Designing an antibody Fv against the glycine cleavage system transcriptional repressor

The binder covers a surface of the glycine cleavage system transcriptional repressor made of several strands, a loop and one side of a helix. Acidic side chains lie among hydrophobic ones across this patch. All structures and all gains or losses in binding described here are computed, and none has been checked by experiment.

Target sequence: MNQSLIISALGSNRPGLLEGLTRHISQSGCNVSHSRCSLIDGHVLFVARLTGSWDTLARLEASAERLRRELDLDLQLRRIESRPERSHRLPYTVDIVARDRTGTLTELLSFFSEYEVEVAEVVTQSYVSDHTDTPMATIQMTVHIPDAQPLTLVRDHFMELCDRLNLDGLMEPIKH

Starting binder: VH: QVQLVQSGAELKKPGASVKLSCKASGYTFTDYRMSWVKQATGQGLEWIGEIFAVFDKIYYNEKFKGRATLTADKSTSTAYMELRSLRSEDSAVYFCARGRFRNGFDIWGTGTTVTVSS VL: DIQMTQSPSSLSASVGDRVTITCKASDHINIHLAWYQQKPGQAPRLLISGASSRQTGVPSRFSGSGTGKDYTLTISSLQPEDFATYYCQQLYSRPLTFGGGTKVEIK

The predicted pose of the binder on its target:
């Protein structure tokens, strides 16, 4: 009955860009059910799940090339099937400060994959430690741990991983 | 030569506010969390909260939430703690201390004495 | 919150004695425990982190051990400068709670 579509947009930010994009989405009859928007080095990244009837989503798809030109956006649209939400996942935050090193994020993601942990969000930034002139990185994640996993064990193994990789990291549950 | 230099002693009346400072030097301020710890005369240590300035995250002990406000100024490498609605039981020495997430607090300030008297 | 129960609250000892101080956590803290020494009028001094790792400049007569919920600080041969109050702290989960302290006094 209802269908879902992922939209991703990348382009140089300017006044009215996101308003124009979202206005067109709503005028096509599509609803934005989830979204993320980031600004990186003057470029906007917008990702959203859109819901609507097959026909309303098709109307948006049909206008995609016009939107690309009019808004000067790299725009991708992908039909997706609704997935049943997996019950029994617990949300955690992960905060890491470390020396900036190639491969750190991959090691972390590999760890979470081993424990069937869903990585819902990753934010990374580089900075230079002003006292030592050392390149540094921060990594912040939101992860969803299967309730079936022994949560104390996953957290303890995460801390052991941080020791092995020389990371200053903490994983804590998100409470509401 | 890592140091945490704390502001001087404070004498306050009940109901007033106080804002304490803790200036870091000799290390990169944003690489560590900064915690605040209370010690009333002859008593143990009580963790008030922490700020991790690089993440713009602040965490409070629930006992102090609503009365304590932690802030930091990255440009001056200075952490602040404000206590509002002071009571006589807030009379204590207040320490700042730095640490990494899992390690202990390796550098402490010398403490700021706050006296609340009617 | 994880409660830290430290015992004894005070003890009297002589120079040369072996002193043992214990900390029990109300929940699992997996070696994320620190020990501090505090003398009157001074800030606490970190002795041990990670339950057993001595800080630089801490004499070898100080040792820490433990796993899970149960931890000990041992002073193998008490010296005159060791008469102080000692605190444990867990660093596993916020709030980062301290034990109630152990005052070590000269007999």
């Amino acid at each position: 009955m209802n269908q879902s579509l992922i939209i991703s947009a990348l382009g140089s930010n300017r006044p009215g860009l996101l308003e124009g994009l979202t206005r067109h989405i709503s005028q096509s009859g599509c609803n934005v059910s989830h979204s993320r928007c980031s600004l990186i080095d003057g470029h906007v990244l917008f990702v959203a799940r859109l819901t609507g009837s097959w026909d309303t989503l098709a109307r948006l798809e049909a206008s995609a090339e016009r939107l690309r030109r009019e808004l000067d956006l790299d725009l991708q649209l992908r039909r997706i099937e609704s997935r049943p939400e997996r019950s029994h996942r617990l949300p955690y935050t992960v905060d890491i400060v470390a020396r900036d090193r190639t491969g750190t994020l991959t090691e972390l993601l590999s760890f979470f994959s081993e424990y069937e942990v869903e990585v819902a969000e990753v934010v990374t930034q580089s900075y230079v430690s002003d006292h030592t002139d050392t390149p540094m990185a921060t990594i912040q994640m939101t992860v969803h741990i299967p309730d079936a996993q022994p949560l104390t064990l996953v957290r303890d193994h995460f801390m052991e991983l941080c020791d092995r990789l020389n990371l200053d990291g903490l994983m804590e549950p998100i409470k509401h | 030569q890592v140091q945490l230099v704390q502001s001087g002693a404070e004498l306050k009346k009940p109901g007033a506010s106080v804002k304490l400072s803790c200036k870091a030097s000799g290390y990169t301020f944003t690489d560590y969390r900064m915690s605040w710890v209370k010690q009333a005369t002859g008593q143990g240590l009580e963790w008030i909260g922490e700020i991790f300035a690089v993440f713009d995250k602040i965490y409070y002990n629930e006992k102090f939430k609503g009365r304590a406000t932690l802030t930091a100024d990255k440009s001056t490498s200075t952490a602040y703690m404000e206590l509002r609605s002071l009571r006589s039981e807030d009379s204590a020495v207040y320490f700042c201390a730095r640490g990494r997430f899992r390690n202990g607090f390796d550098i402490w300030g010398t403490g700021t004495t706050v006296t609340v008297s009617s | 919150d994880i409660q830290m129960t430290q015992s004894p609250s005070s003890l009297s000892a002589s120079v040369g004695d072996r002193v043992t101080i214990t900390c029990k956590a109300s929940d699992h803290i997996n070696i994320h425990l620190a020990w501090y020494q505090q003398k009157p009028g001074q800030a606490p001094r970190l002795l041990i982190s990670g339950a057993s790792s001595r800080q630089t400049g801490v004499p070898s007569r100080f040792s820490g051990s433990g796993t899970g919920k149960d931890y000990t600080l041992t002073i193998s041969s008490l010296q005159p400068e060791d008469f102080a109050t000692y605190y444990c702290q867990q660093l596993y989960s916020r709030p980062l709670t301290f034990g109630g302290g152990t005052k070590v006094e000269i007999k």

Residues marked heavy or light belong to the binder, and all others belong to the target. Numbering runs sequentially along each chain and follows no antibody scheme. Each variant is built from and compared with the working design, the best one up to that point.

1. What happens on changing light Tyr92 to Gly? This CDR-L3 tyrosine lies against Arg155 and Met159 on the target helix, hydrogen bonds to Asp156, and bonds through its backbone to Arg155. Result: a large predicted loss, so the tyrosine stays. The variant cannot be placed reliably on the target, leaving its contacts unknown. Glycine probably gives up the ring's packing and loosens the loop.

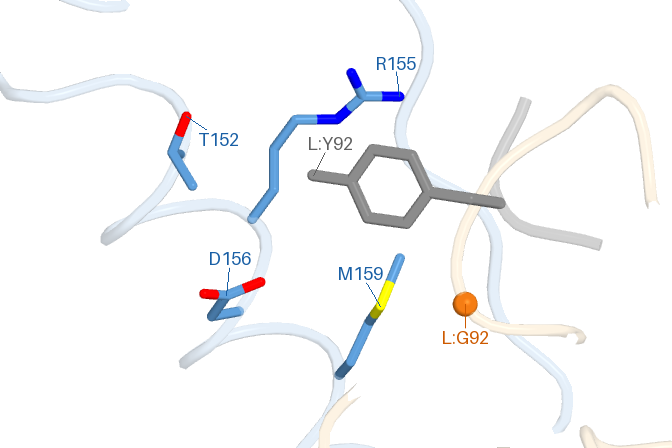
Light Tyr92 to Gly beside target Arg155, Asp156 and Met159, with the old side chain gray, the new residue orange and the target's residues blue. In every panel, a dashed line is a polar contact in that particular model; the description keeps to bonds found in a majority of the models.

2. What follows from changing heavy Thr30 to Val? The threonine, in CDR-H1, only grazes target Tyr127. Result: a predicted gain, and the edit enters the working design. Valine rests against Tyr127, plausibly because a methyl in place of the hydroxyl suits the aromatic ring. Elsewhere, heavy Arg102 adds a hydrogen bond to the backbone of Gly169, and light His28 meets Asp156.

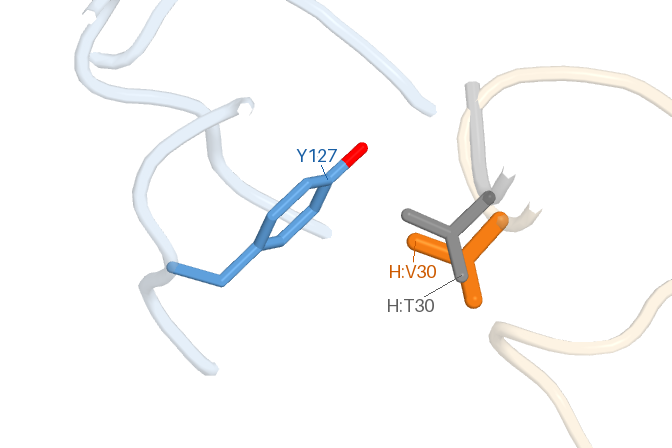
Heavy Thr30 to Val beside target Tyr127.

3. How do heavy Arg33 to His, light Tyr92 to Leu and light Ser93 to Asp fare together? The arginine has no lasting target contact, the tyrosine engages Arg155, Asp156 and Met159, and the serine brushes Arg155 and Glu172. Result: the predicted loss is large, and all are dropped. Light Asp93 forms a salt bridge with Arg155, while heavy His33 finds no partner. Light Leu92 only skims the target and lacks the tyrosine's hydrogen bonds, a likely cause that this variant does not isolate.

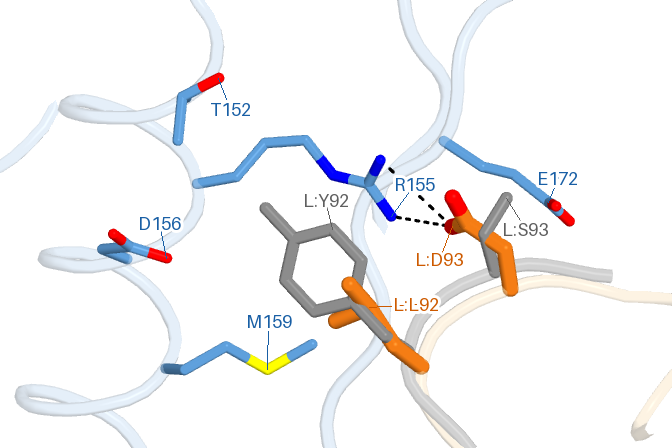
Light Tyr92 to Leu and light Ser93 to Asp beside target Arg155, Asp156, Met159 and Glu172.

4. What about heavy Val30 to Thr, light Tyr92 to Phe and light Ser93 to Asp? The valine touches Tyr127, the tyrosine holds the helix, and the serine lies just within reach of Arg155 and Glu172. Result: a large predicted loss leaves the working design as it is. Heavy Thr30 lets go of Tyr127, and light Phe92 makes only faint contact with the helix. Light Asp93 pairs with Arg155, and several heavy-chain contacts come and go. The tyrosine's hydroxyl may help seat its ring, although undoing the valine edit probably contributes too.

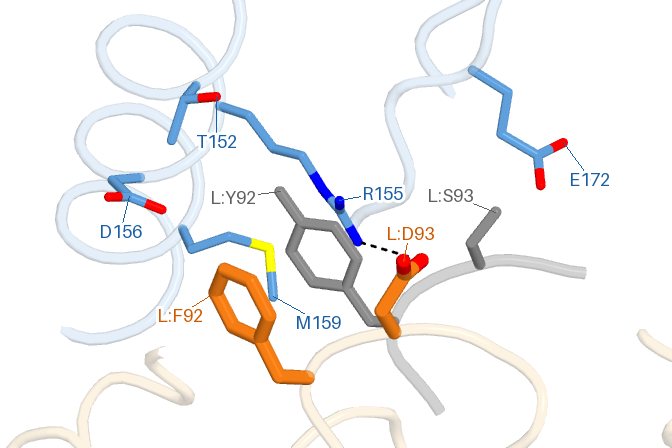
Light Tyr92 to Phe and light Ser93 to Asp beside target Arg155, Asp156, Met159 and Glu172.

5. What does light Leu91 to Ile do? This CDR-L3 leucine makes no consistent contact with the target. Result: the edit brings a predicted gain and is kept. Isoleucine also stays off the target, but the backbones of heavy Arg102 and light Arg94 now hydrogen bond to Asp168 and Glu172, respectively. Heavy Val30 loses its packing against Tyr127, and heavy Arg102 its bond to Gly169. The benefit seems indirect, perhaps because branching nearer the backbone adjusts the neighbouring loops.

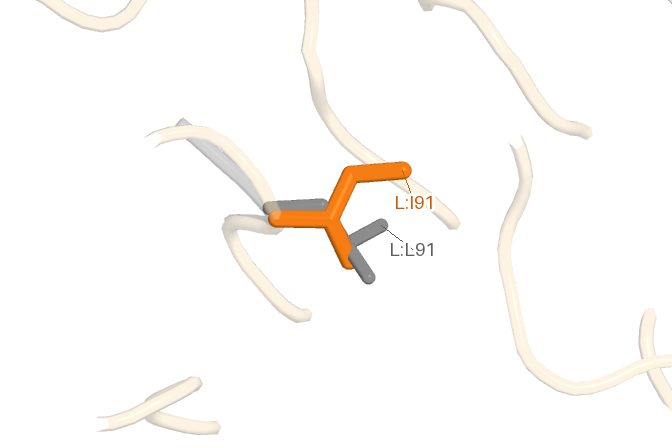
Light Leu91 to Ile, with no target residue near enough to draw.

6. What comes of heavy Tyr59 to Trp, heavy Gly104 to Pro and light His32 to Gln? The CDR-H2 tyrosine grazes Asp95, the CDR-H3 glycine has no regular target partner, and the CDR-L1 histidine lies against Met159. Result: a predicted gain, with all three carried forward. Heavy Trp59 covers Leu170 and hydrogen bonds to Glu172, as suits a broad ring bearing an NH group. Neither the proline nor the glutamine holds a target contact. Among other shifts, heavy Arg102 reaches Met159, and light Arg94 trades its bonds to Glu172 for packing against Leu170. Tryptophan offers the most visible explanation, but proline may stiffen its loop, and the credit cannot be assigned.

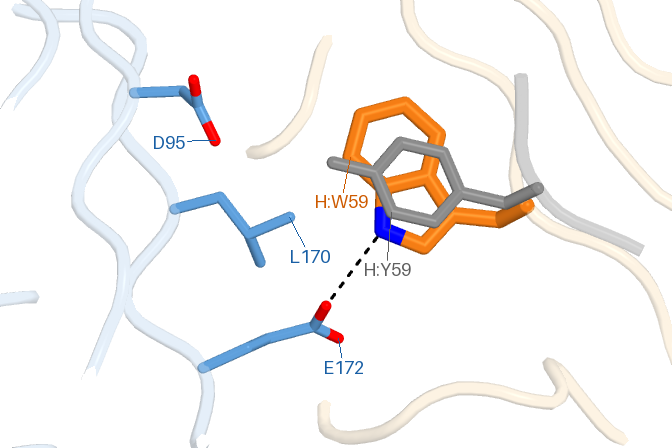
Heavy Tyr59 to Trp beside target Asp95, Leu170 and Glu172.

7. How does light Ser93 to Asp fare alone? The serine lightly touches Arg155. Result: predicted binding is about level, and serine stays. Aspartate makes a salt bridge with Arg155, and heavy Lys57 makes another with Glu172. The cost of drawing charges out of water may cancel their attraction. This suggests that the losses in variants 3 and 4 come from the accompanying edits.

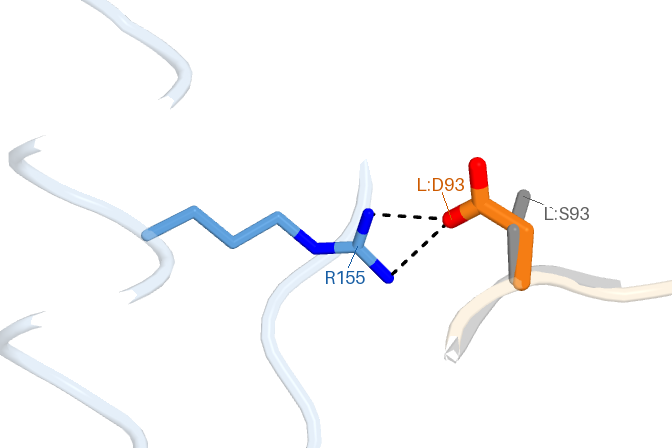
Light Ser93 to Asp beside target Arg155.

8. What is the effect of heavy Ile58 to Thr? The isoleucine sits in CDR-H2 without engaging the target. Result: with no clear predicted change, the edit is set aside. Threonine does not engage it either, which probably explains the tolerance for a smaller, more polar side chain.

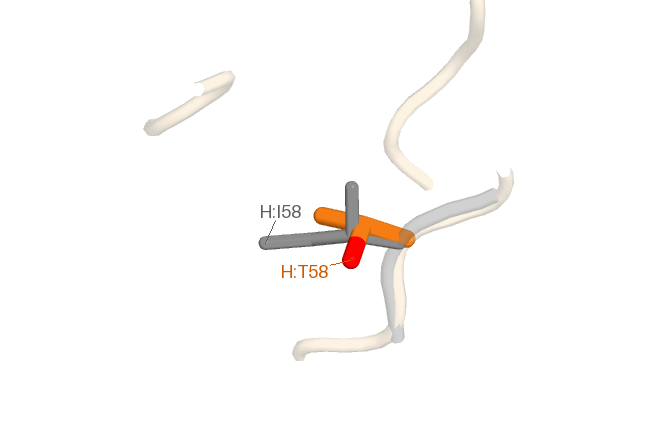
Heavy Ile58 to Thr, with no target residue near enough to draw.

9. What happens with light Asn30 to Asp? This CDR-L1 asparagine rests against Asp156. Result: neither a predicted gain nor a loss, so asparagine remains. Aspartate keeps the contact while bringing negative charge close to Asp156 and Glu160. Surrounding solvent may soften the expected repulsion.

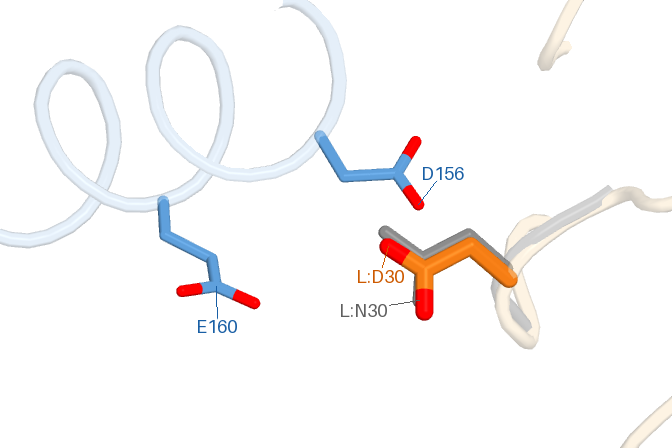
Light Asn30 to Asp beside target Asp156 and Glu160.

10. How do heavy Thr28 to Leu, heavy Asp31 to Asn and heavy Phe52 to Trp act together? The threonine hydrogen bonds to Ser129, Asp130 and the backbone of His131. The aspartate bonds to Tyr127 and Ser129, and the phenylalanine sits on Val97. Result: the set is discarded after a large predicted loss. Heavy Leu28 retains only packing against Ser129. Heavy Asn31 touches Val97 and still bonds to Tyr127, but no longer to Ser129. Heavy Trp52 spans Val97 and Asp168, while heavy Phe101 loses its backbone bond to Asp168 and its contact with Asp95. Missing hydrogen bonds or crowding by the larger ring could be responsible.

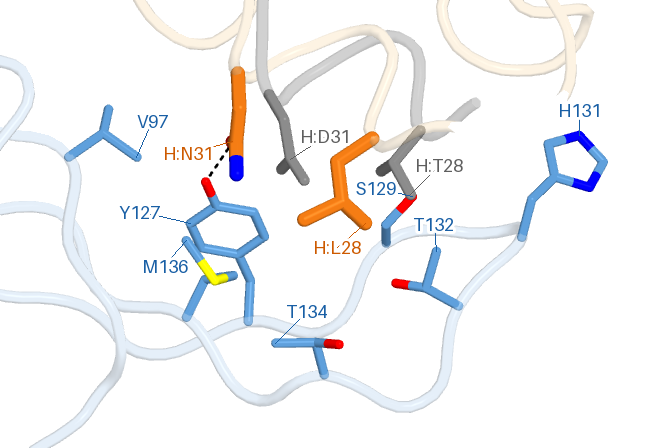
Heavy Thr28 to Leu and heavy Asp31 to Asn beside target Val97, Tyr127, Ser129 and His131.

11. What does light Gln55 to Glu do? The glutamine, in CDR-L2, has no lasting contact with the target. Result: the prediction hardly moves, and glutamine is retained. Glutamate likewise finds no partner, so its charge is probably too remote to matter. Light Gln32 picks up a contact with Met159.

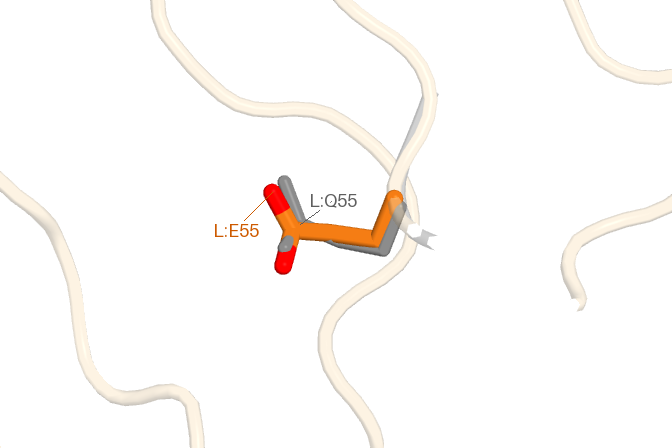
Light Gln55 to Glu, with no target residue near enough to draw.

12. What follows from heavy Thr28 to Pro? The threonine hydrogen bonds along the target stretch from Ser129 to His131. Result: predicted binding is essentially unchanged, and the edit is not adopted. Proline merely brushes that stretch, heavy Gly26 loses its backbone bond to His131, and heavy Asp31 gains packing against Tyr127. The threonine's bonds appear dispensable, which points toward the other edits in variant 10 without clearing leucine.

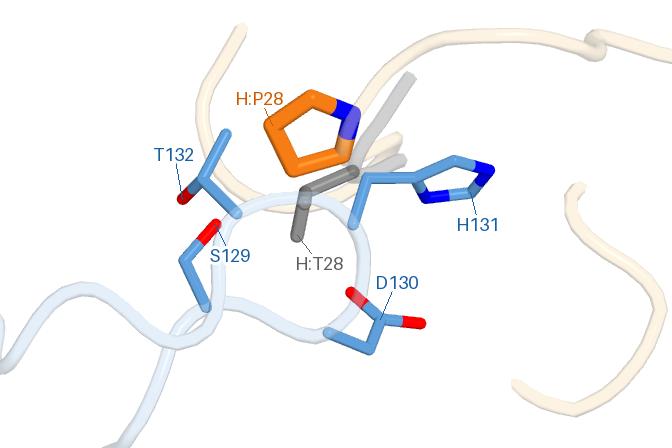
Heavy Thr28 to Pro beside target Ser129, Asp130 and His131.

13. What comes of heavy Gly26 to Phe, heavy Tyr27 to Arg and heavy Phe55 to Leu? The glycine's backbone bonds to His131, which the tyrosine grazes. The phenylalanine lies across Asp95, Ile96, Val97, Thr138 and Gln140 on the strands. Result: no appreciable predicted change, so the working design stands. Heavy Phe26 loses the bond, heavy Arg27 only skims the loop, and heavy Thr28 releases Ser129 and His131. Heavy Leu55 preserves most of the strand packing and adds a backbone bond to Gln140, suggesting that a bulky aliphatic group can stand in for the ring.

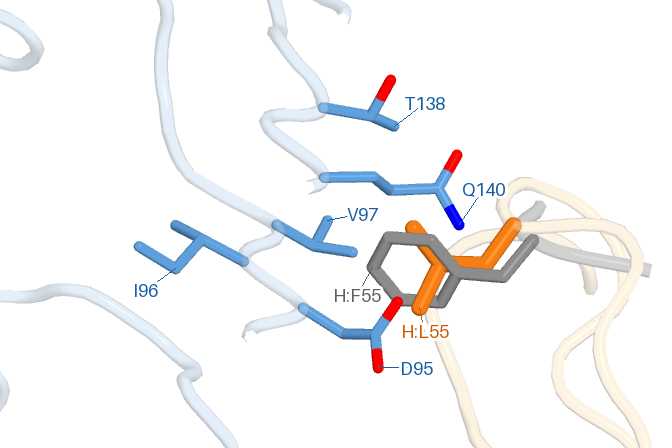
Heavy Phe55 to Leu beside target Asp95, Ile96, Val97, Thr138 and Gln140.

14. How do heavy Gly26 to Ala, heavy Phe55 to Gly and light Tyr92 to Phe fare? The glycine bonds to His131, the phenylalanine covers the strands, and the tyrosine engages Arg155, Asp156 and Met159. Result: a large predicted loss, and none is kept. No dependable placement emerges from which to read contacts. Removing the side chain on the strands and the hydroxyl at the helix may weaken both areas at once.

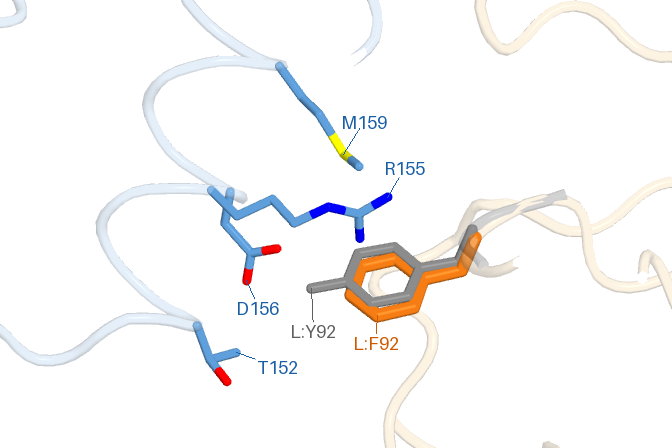
Light Tyr92 to Phe, overlaid on the working design's pose, beside target Arg155, Asp156 and Met159.

The best design overall is variant 6, with a large predicted gain over the start and a confidently modelled interface. It carries heavy Thr30 to Val, heavy Tyr59 to Trp, heavy Gly104 to Pro, light His32 to Gln and light Leu91 to Ile.

Final binder: VH: QVQLVQSGAELKKPGASVKLSCKASGYTFVDYRMSWVKQATGQGLEWIGEIFAVFDKIWYNEKFKGRATLTADKSTSTAYMELRSLRSEDSAVYFCARGRFRNPFDIWGTGTTVTVSS VL: DIQMTQSPSSLSASVGDRVTITCKASDHINIQLAWYQQKPGQAPRLLISGASSRQTGVPSRFSGSGTGKDYTLTISSLQPEDFATYYCQQIYSRPLTFGGGTKVEIK

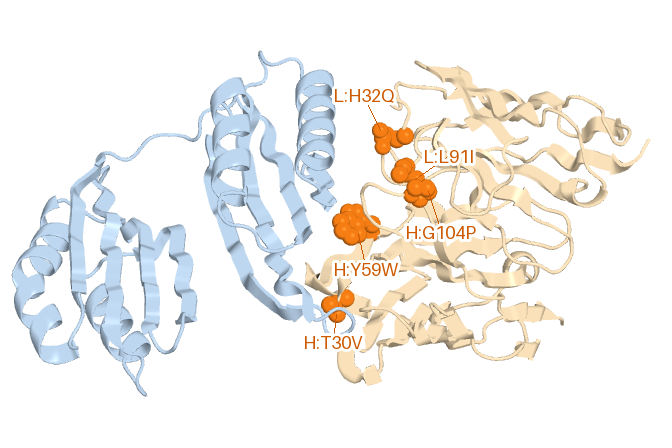
The whole final complex, with the target pale blue, the binder pale orange and side chains that differ from the start as orange spheres.

On the target helix, the predictions favor tyrosine at light 92, offering a ring for Met159 and a hydroxyl for Asp156. Every variant replacing it shows a large predicted loss, though only glycine is tried alone. On the strands, they favor hydrophobic bulk: phenylalanine at heavy 52, phenylalanine or perhaps leucine at heavy 55, and heavy Phe101 and heavy Trp59 over Leu170. The tryptophan is supported only in company with heavy Pro104 and light Gln32. Branched hydrophobic residues at heavy 30 and light 91 each bring a predicted gain, although neither keeps a steady target contact in the final model.

Around this packing, the modelled interface pairs heavy Asp31 with Tyr127 and Ser129, heavy Lys57 with Asp95, and heavy Arg102 with Asp163, though none of these is tested separately. Added negative charge at light 30, 55 or 93 offers no predicted benefit. The predictions argue against replacing light Tyr92 and, less certainly, against stripping the side chain from heavy 55 or altering heavy 28, 31 and 52 together.